# Antibody Fv designs against acylphosphatase

The target is acylphosphatase from Proteiniclasticum.

Target sequence: MKRYLIIFQGRVQGVGFRFFTYETATRLKMTGKVRNMTNGHVECEIQGEPEAFQRFFALIMKGNGFLKIEDYTLKELPVVSEEQSFKIVG

Starting Fv, numbered sequentially along its heavy (H:) and light (L:) chains: VH: QVQLVQSGAEVKKPGASVKVSCKAFGYTFTDYYIHWVRQAPGQGLEWVGWINPKSGETNYAQKFQGRVTMTRDTSISTAYMELSRLRSDDTAVYYCARRPQTKLQLDIWGQGTMVTVSS VL: DIQMTQSPSSVSASVGDRVTIACRASESRVLALNWYQQRPGKAPQLLIYANTLLYSGVPSRFSGSGSGTDFTLTINSLQPEDFATYYCQQASLYGTTFGGGTKLEIK

Folding the sequences together gives this model.
Amino acid sequence: MKRYLIIFQGRVQGVGFRFFTYETATRLKMTGKVRNMTNGHVECEIQGEPEAFQRFFALIMKGNGFLKIEDYTLKELPVVSEEQSFKIVG
Amino acid sequence: QVQLVQSGAEVKKPGASVKVSCKAFGYTFTDYYIHWVRQAPGQGLEWVGWINPKSGETNYAQKFQGRVTMTRDTSISTAYMELSRLRSDDTAVYYCARRPQTKLQLDIWGQGTMVTVSS
Amino acid sequence: DIQMTQSPSSVSASVGDRVTIACRASESRVLALNWYQQRPGKAPQLLIYANTLLYSGVPSRFSGSGSGTDFTLTINSLQPEDFATYYCQQASLYGTTFGGGTKLEIK
Repeated sequence: MKRYLIIFQGRVQGVGFRFFTYETATRLKMTGKVRNMTNGHVECEIQGEPEAFQRFFALIMKGNGFLKIEDYTLKELPVVSEEQSFKIVG
Repeated sequence: QVQLVQSGAEVKKPGASVKVSCKAFGYTFTDYYIHWVRQAPGQGLEWVGWINPKSGETNYAQKFQGRVTMTRDTSISTAYMELSRLRSDDTAVYYCARRPQTKLQLDIWGQGTMVTVSS
Repeated sequence: DIQMTQSPSSVSASVGDRVTIACRASESRVLALNWYQQRPGKAPQLLIYANTLLYSGVPSRFSGSGSGTDFTLTINSLQPEDFATYYCQQASLYGTTFGGGTKLEIK
């Protein structure tokens, strides 16, 4: 069980990215949250098994046909115990 | 100028050890992992391991577990790789390369250090 | 360990050609796929990171594509400085490995 903070940059707001992230995380049985940032980036916290995270990241970076990720940052965070879902929070 | 500068070429006999240094210039040393990658003459790239200079944590490729030790001295922005019980197939150029703490790619590489192991 | 199989091992091409280099992972556990260029006698230099993202200063004639287990580097309109050896690298939470390399030679 691991938790990561990802900041996505590019054409990532107003293109269905938060919902795509939500669907992808839910399909992979991962938990966390995603929000738009005021600087135009998207902030994602994602938690689950390492194998699930690798699939999640690969699917997100492939995109959904509308978004364009131009850069990202990745940081490990402490695990949040008893988190049961992935949510869009802003 | 962001750069990694490595120690000079080494010639060793089988059974000896070698310690290669990698000094960082032009950036905050502890913001980047240091990876070590080797290349035997005429061959491809082979990952040896990494050190996190902030914590001192290391991770070694299975092939090198038990023979490699990676260390660092943050006061002089220098990483080290020591390889022991050398054998002829350890002859290679040894590169250091940095990886941003928040990314997964090796963006700046040192010039390489040739290590020759011969009897 | 994730093994990276790179093909072809060498290719001859002319200036102006389009070249495609393939890299295949033994497992779909690749977190990020990076591409490096190595000129003879020089250290490798980063071209592409996270499958498709162009590193700063790299010409737009280079592009990366692929996901899962199959990845591709494409060089459009080859230039004289592009004749070098190219390596893919997978990064995962279990470690990292390189492909065997592809030597691109001038015809």

All structures here are predicted, and the binding outcomes are computed from them rather than measured.

## Design 1

H:Thr102Ile is paired with L:Leu93Asp. In CDR-H3, H:Thr102 rests against target Thr73 and hydrogen-bonds backbone to backbone with target Leu74. In CDR-L3, L:Leu93 contacts target Tyr4, Pro50 and Gln54.

Predicted binding is weaker, so the starting Fv remains the parent. H:Ile102 keeps the threonine's contacts. L:Asp93 forms a salt bridge with target Lys2 and a hydrogen bond to Tyr4, but sits near target Glu76. Repulsion there and lost nonpolar contact may outweigh the gains.

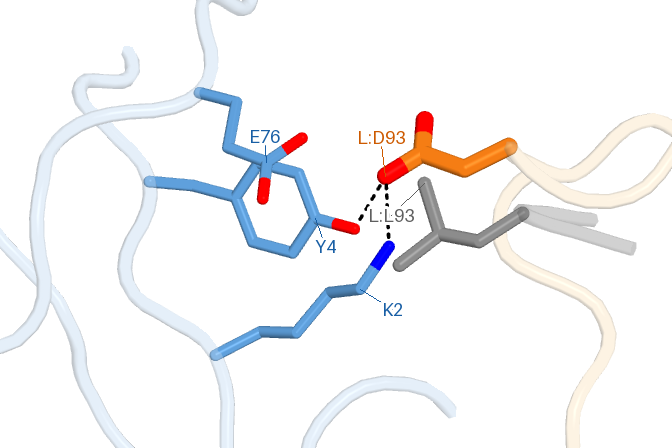
L:Leu93Asp with target Lys2, Tyr4 and Glu76, the parent overlaid on the new pose (old side chain gray, new orange, target blue). Here and below, any dashes link polar atoms that lie close in one sampled model; the text counts only contacts that most of the models share.

## Design 2

The substitutions are L:Leu53Phe, in CDR-L2, and L:Leu93Ile. L:Leu53 lies against target Glu70, and L:Leu93 against target Tyr4, Pro50 and Gln54.

This design is a poorer predicted binder and is set aside. L:Phe53 reaches target Met61, Ile69 and Tyr72, while L:Ile93 retains only Tyr4. The β-branched isoleucine may fit less well, though either substitution could be responsible.

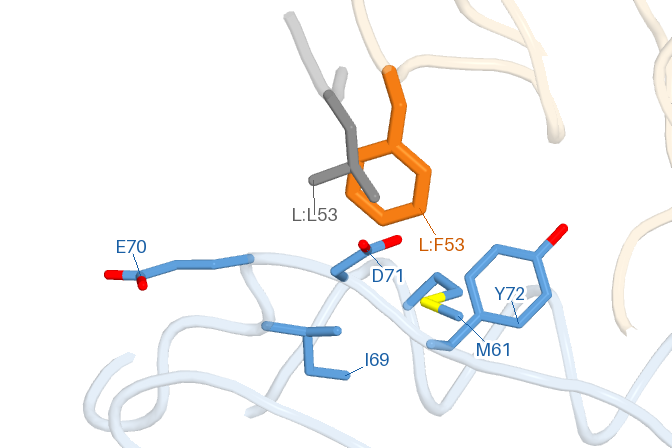
L:Leu53Phe with target Met61, Ile69, Glu70 and Tyr72.

## Design 3

H:Thr102Ser and H:Leu104Asp both alter CDR-H3. The threonine meets Thr73 and Leu74 on a target strand, and the leucine also touches target Leu74.

Predicted binding is much weaker, and the parent stays. No reliable pose emerges, so contacts cannot explain the loss. Placing a carboxylate against a nonpolar leucine is one plausible cost.

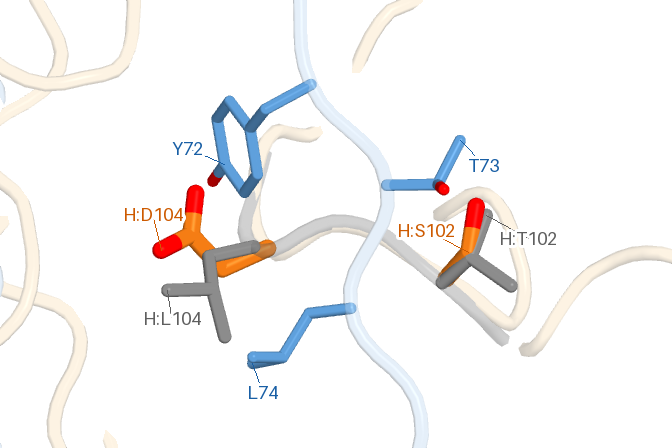
H:Thr102Ser and H:Leu104Asp with target Tyr72, Thr73 and Leu74.

## Design 4

CDR-L1 receives L:Arg29Leu and L:Leu31Asn. The arginine's backbone hydrogen-bonds to Gln54 in a target helix, where L:Leu31 covers Phe53, Gln54 and Phe57.

The design is predicted to bind more tightly and becomes the parent. L:Leu29 keeps the backbone bond and leans on target Gln54 and Arg55. L:Asn31 hydrogen-bonds to the target Gln54 backbone while still touching Gln54 and Phe57. The pose shifts: H:Glu57 gains a salt bridge with target Lys2, and L:Tyr49 loses target Asp71 and Tyr72. A closer fit to the helix probably helps, but the substitutions' shares are unresolved.

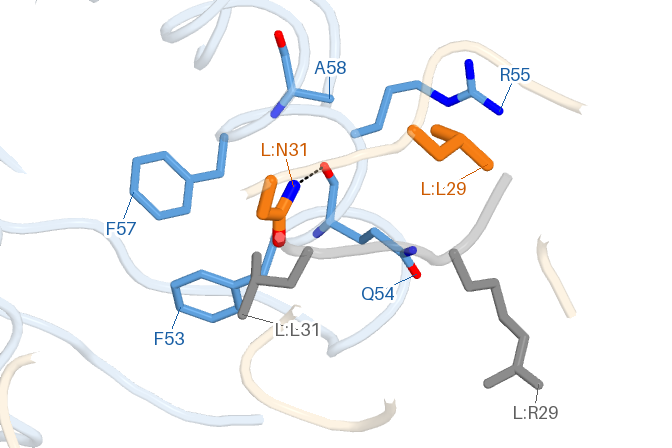
L:Arg29Leu and L:Leu31Asn with target Phe53, Gln54, Arg55 and Phe57.

## Design 5

L:Ala32Thr changes a CDR-L1 residue that only grazes target Tyr72.

The substitution is expected to enhance affinity and is carried forward. L:Thr32 now sits against Tyr72, which also gains packing from H:Lys103 and a hydrogen bond with the H:Leu104 backbone. The slightly larger side chain likely fills a gap beside the ring.

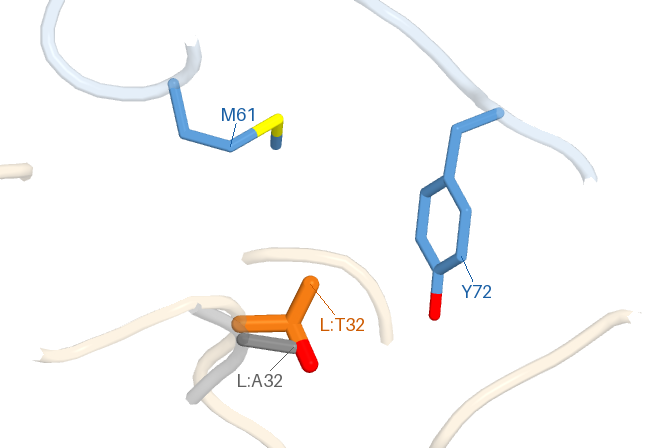
L:Ala32Thr with target Met61 and Tyr72.

## Design 6

This design combines L:Asn31Leu and L:Leu93Phe. In the parent, L:Asn31 bonds to the target Gln54 backbone and touches Phe57, while L:Leu93 contacts target Tyr4, Phe53 and Leu74.

It is predicted to bind far more weakly and is dropped. In a shifted pose, L:Leu31 merely brushes target Tyr4, and L:Phe93 meets target Tyr4, Leu74 and Glu76. Losing the hydrogen bond to the helix may matter, as may the bulkier ring.

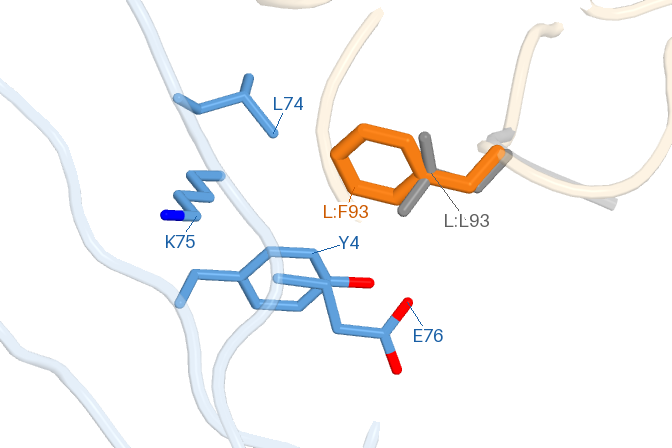
L:Leu93Phe with target Tyr4, Leu74 and Glu76, the parent overlaid on the new pose.

## Design 7

L:Leu29His and L:Asn31His replace residues that both hydrogen-bond with target Gln54. The leucine also touches target Arg55, and the asparagine target Phe57.

Expected affinity falls sharply, and neither is kept. The binder moves, putting L:His29 on target Glu51 and L:His31 on target Phe53, with neither bonded to Gln54. The rings seem not to fit the parent's arrangement along the helix.

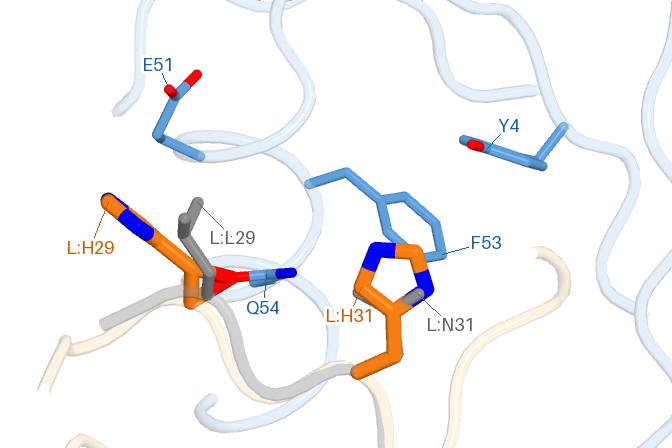
L:Leu29His and L:Asn31His with target Glu51, Phe53 and Gln54, the parent overlaid on the new pose.

## Design 8

H:Leu104Ile accompanies L:Thr32Ser. H:Leu104 nestles among target Phe57, Tyr72 and Leu74, its backbone bonded to Tyr72, and L:Thr32 touches the same tyrosine.

The result is a much poorer predicted binder, leaving the parent in place. H:Ile104 only skims target Phe57 and Tyr72, and L:Ser32 makes no consistent contact. Even conservative changes in branching or size appear to loosen this aromatic patch.

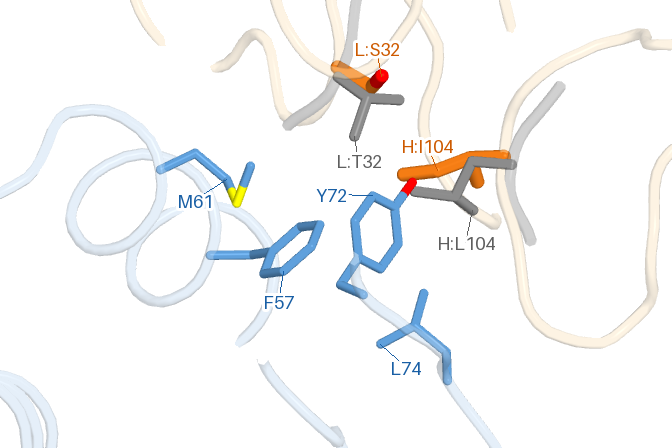
H:Leu104Ile and L:Thr32Ser with target Phe57, Tyr72 and Leu74.

## Design 9

L:Asn31Tyr puts an aromatic ring where the asparagine contacts target Phe57 and bonds to the Gln54 backbone.

Predicted binding is far weaker, so asparagine stays. L:Tyr31 touches target Gln54 without the hydrogen bond, the pose shifts, and L:Thr32 and H:Leu104 no longer pack against target Tyr72. A mismatch at the helix apparently spreads to the strand.

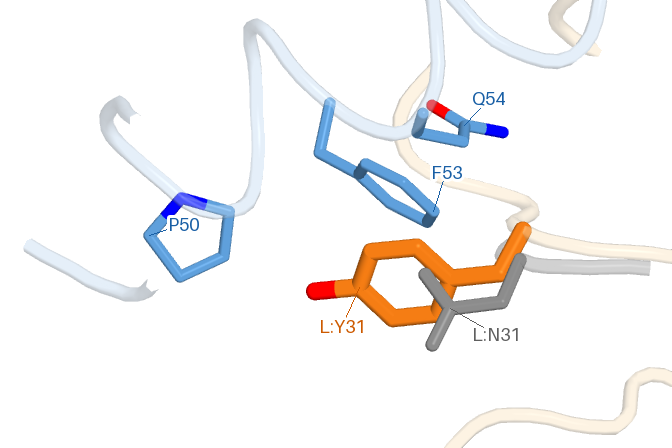
L:Asn31Tyr with target Pro50, Phe53 and Gln54, the parent overlaid on the new pose.

## Design 10

L:Leu93Trp and L:Tyr94Trp enlarge neighboring CDR-L3 residues. The leucine contacts target Tyr4, Phe53 and Leu74, and the tyrosine target Pro50 and Phe53.

The pair is expected to reduce affinity greatly and is not retained. The binder cannot be placed with confidence, so crowding by adjacent tryptophans is only a guess.

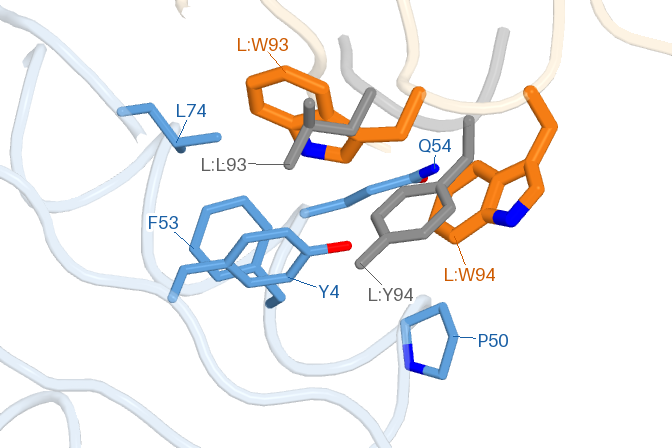
L:Leu93Trp and L:Tyr94Trp with target Tyr4, Pro50, Phe53 and Leu74.

## Design 11

L:Asn31Leu, on its own, restores the starting residue where asparagine engages target Gln54 and Phe57.

This design is predicted to bind much more weakly, and the parent stands. L:Leu31 makes only glancing contact with target Met61, while L:Thr32 and H:Lys103 lose their packing against target Tyr72. This isolates the asparagine's value in the parent, probably because its amide offers a hydrogen bond that the similarly sized leucine cannot.

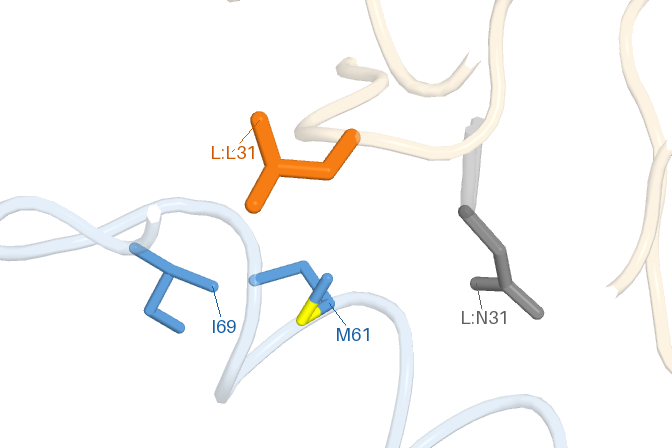
L:Asn31Leu with target Met61 and Ile69, the parent overlaid on the new pose.

## Design 12

L:Ala91Ser and L:Tyr94Asp make CDR-L3 more polar. The alanine has no lasting target contact, whereas the tyrosine lies on target Pro50 and Phe53.

Predicted binding is much weaker, and both are discarded. There is no dependable pose to inspect, but aspartate is presumably a poor replacement for a ring on this nonpolar surface.

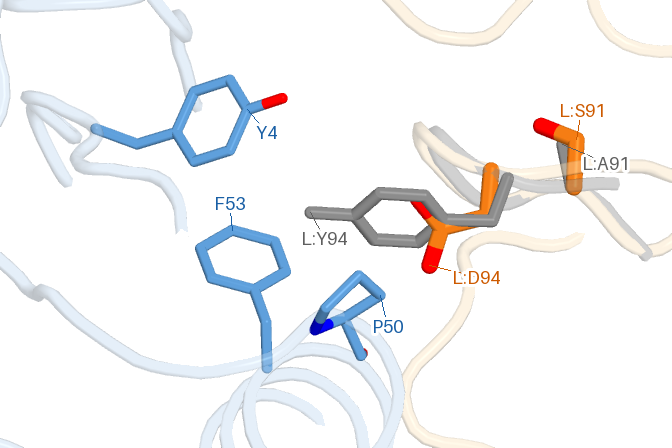
L:Ala91Ser and L:Tyr94Asp, overlaid on the parent's pose, with target Tyr4, Pro50 and Phe53.

## Design 13

L:Leu53Asn is combined with L:Tyr94Trp. In the parent, the leucine touches target Asp71, and the tyrosine target Pro50 and Phe53.

This is a better predicted binder and becomes the parent. L:Asn53 hydrogen-bonds to the target Glu70 backbone, and L:Trp94 adds target Tyr4 to the tyrosine's contacts. The amide may suit this polar stretch, and the broader ring may bury more surface; either could account for the gain. Tryptophan's fit here also suggests that L:Leu93Trp, alone or through crowding, is the difficulty in design 10.

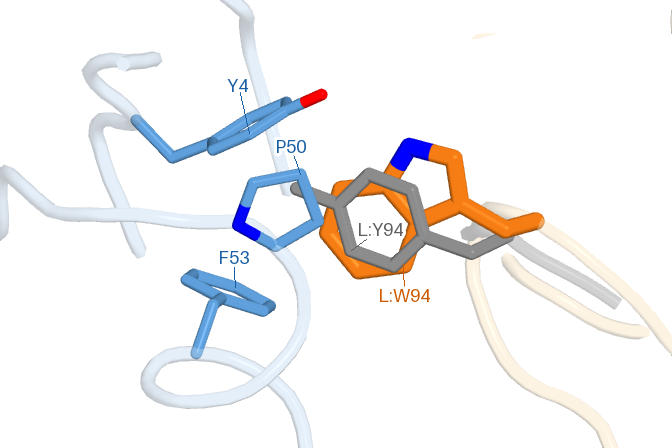
L:Tyr94Trp with target Tyr4, Pro50 and Phe53.

## Design 14

CDR-H3 takes H:Gln101Pro and H:Thr102Asn. The glutamine scarcely reaches target Leu74, while the threonine rests on it and pairs with its backbone.

Expected affinity is greatly reduced, so the parent is unchanged. The pose is too uncertain to give contacts. Proline may constrain the loop in a way that hinders backbone pairing.

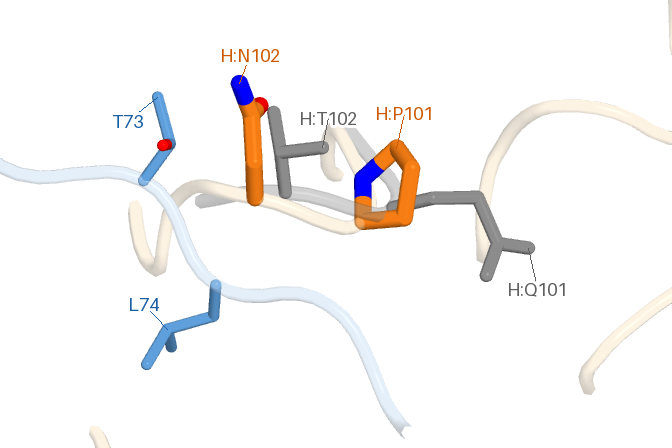
H:Gln101Pro and H:Thr102Asn, overlaid on the parent's pose, with target Thr73 and Leu74.

## Design 15

H:Lys103Ser comes with L:Val30Leu. The lysine forms a salt bridge with target Asp71, lies along Tyr72 and bonds to its backbone. The valine just brushes target Ala58.

The design is predicted to bind far more weakly and is set aside. No trustworthy pose results, but serine lacks lysine's charge and reach, making the lost salt bridge a likely contributor.

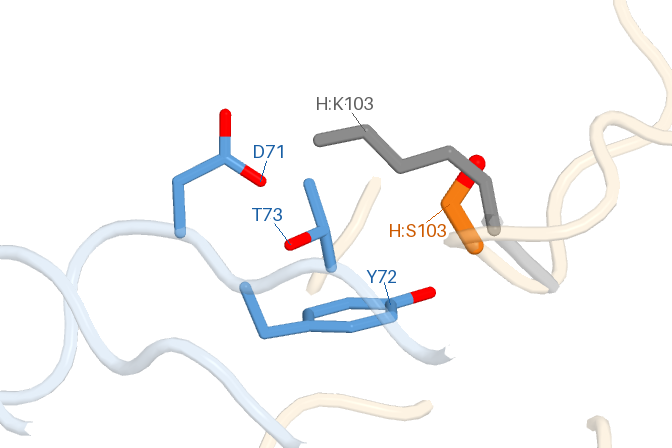
H:Lys103Ser, overlaid on the parent's pose, with target Asp71, Tyr72 and Thr73.

## Design 16

The substitutions are L:Leu29Ser and L:Asn53Leu. L:Leu29 touches target Arg55 and bonds through its backbone to Gln54, while L:Asn53 bonds to the target Glu70 backbone.

Predicted binding is far weaker, and neither is adopted. L:Ser29 keeps its backbone bond but loses target Arg55. L:Leu53 touches target Glu70 and Asp71 without a hydrogen bond, and L:Trp94 loses target Tyr4. These small losses may add up.

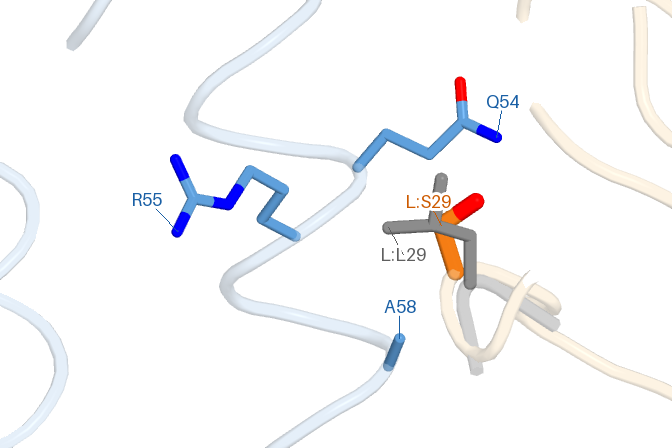
L:Leu29Ser with target Gln54, Arg55 and Ala58.

## Design 17

H:Lys103Leu is paired with L:Asn51Asp. The lysine engages target Asp71 and Tyr72, and the CDR-L2 asparagine lightly touches target Met61.

This is a much poorer predicted binder, and the parent is kept. Without a credible pose the cause is uncertain, but both substitutions make the binder more negative, which may be unfavorable facing target Glu70 and Asp71.

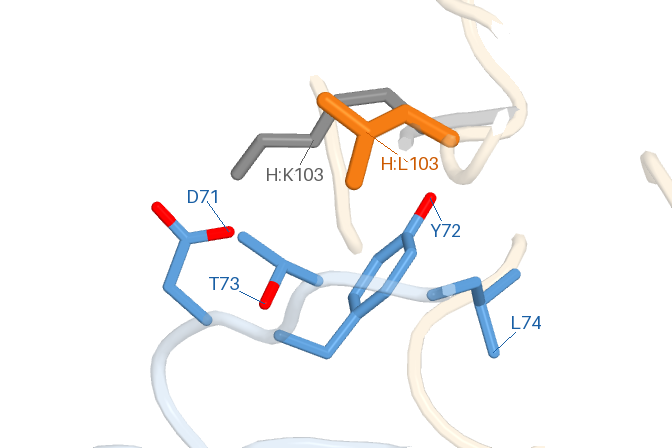
H:Lys103Leu, overlaid on the parent's pose, with target Asp71, Tyr72 and Leu74.

## Final design

Design 13 is the best overall and is predicted to bind far more tightly than the starting Fv, with a confidently modelled interface. It carries L:Arg29Leu, L:Leu31Asn, L:Ala32Thr, L:Leu53Asn and L:Tyr94Trp.

Final Fv: VH: QVQLVQSGAEVKKPGASVKVSCKAFGYTFTDYYIHWVRQAPGQGLEWVGWINPKSGETNYAQKFQGRVTMTRDTSISTAYMELSRLRSDDTAVYYCARRPQTKLQLDIWGQGTMVTVSS VL: DIQMTQSPSSVSASVGDRVTIACRASESLVNTLNWYQQRPGKAPQLLIYANTNLYSGVPSRFSGSGSGTDFTLTINSLQPEDFATYYCQQASLWGTTFGGGTKLEIK

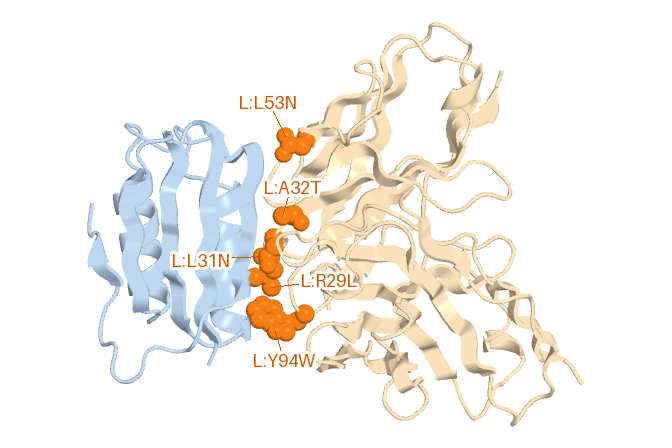
The final complex, with the target pale blue, the binder pale orange and side chains that differ from the start as orange spheres.

## What the predictions favor

Along the target strand from Glu70 to Leu74, the predictions favor the original CDR-H3: backbone pairing at H:Thr102, a long positive side chain at H:Lys103 for target Asp71, and leucine's shape at H:Leu104. L:Thr32 adds modest bulk against target Tyr72, and L:Asn53 offers an amide to the strand's backbone.

At the target helix, they favor the small hydrogen-bonding side chain of L:Asn31 beside Gln54, with L:Leu29 against Arg55. The nonpolar patch around target Tyr4, Pro50 and Phe53 suits L:Leu93 and a large aromatic such as L:Trp94.

They disfavor bulky or nonpolar replacements for L:Asn31, removal of the charge at H:Lys103, and aspartate on nonpolar surfaces. Only L:Asn31 and L:Thr32 are supported by single substitutions; the other preferences are inferred from paired changes and modelled contacts.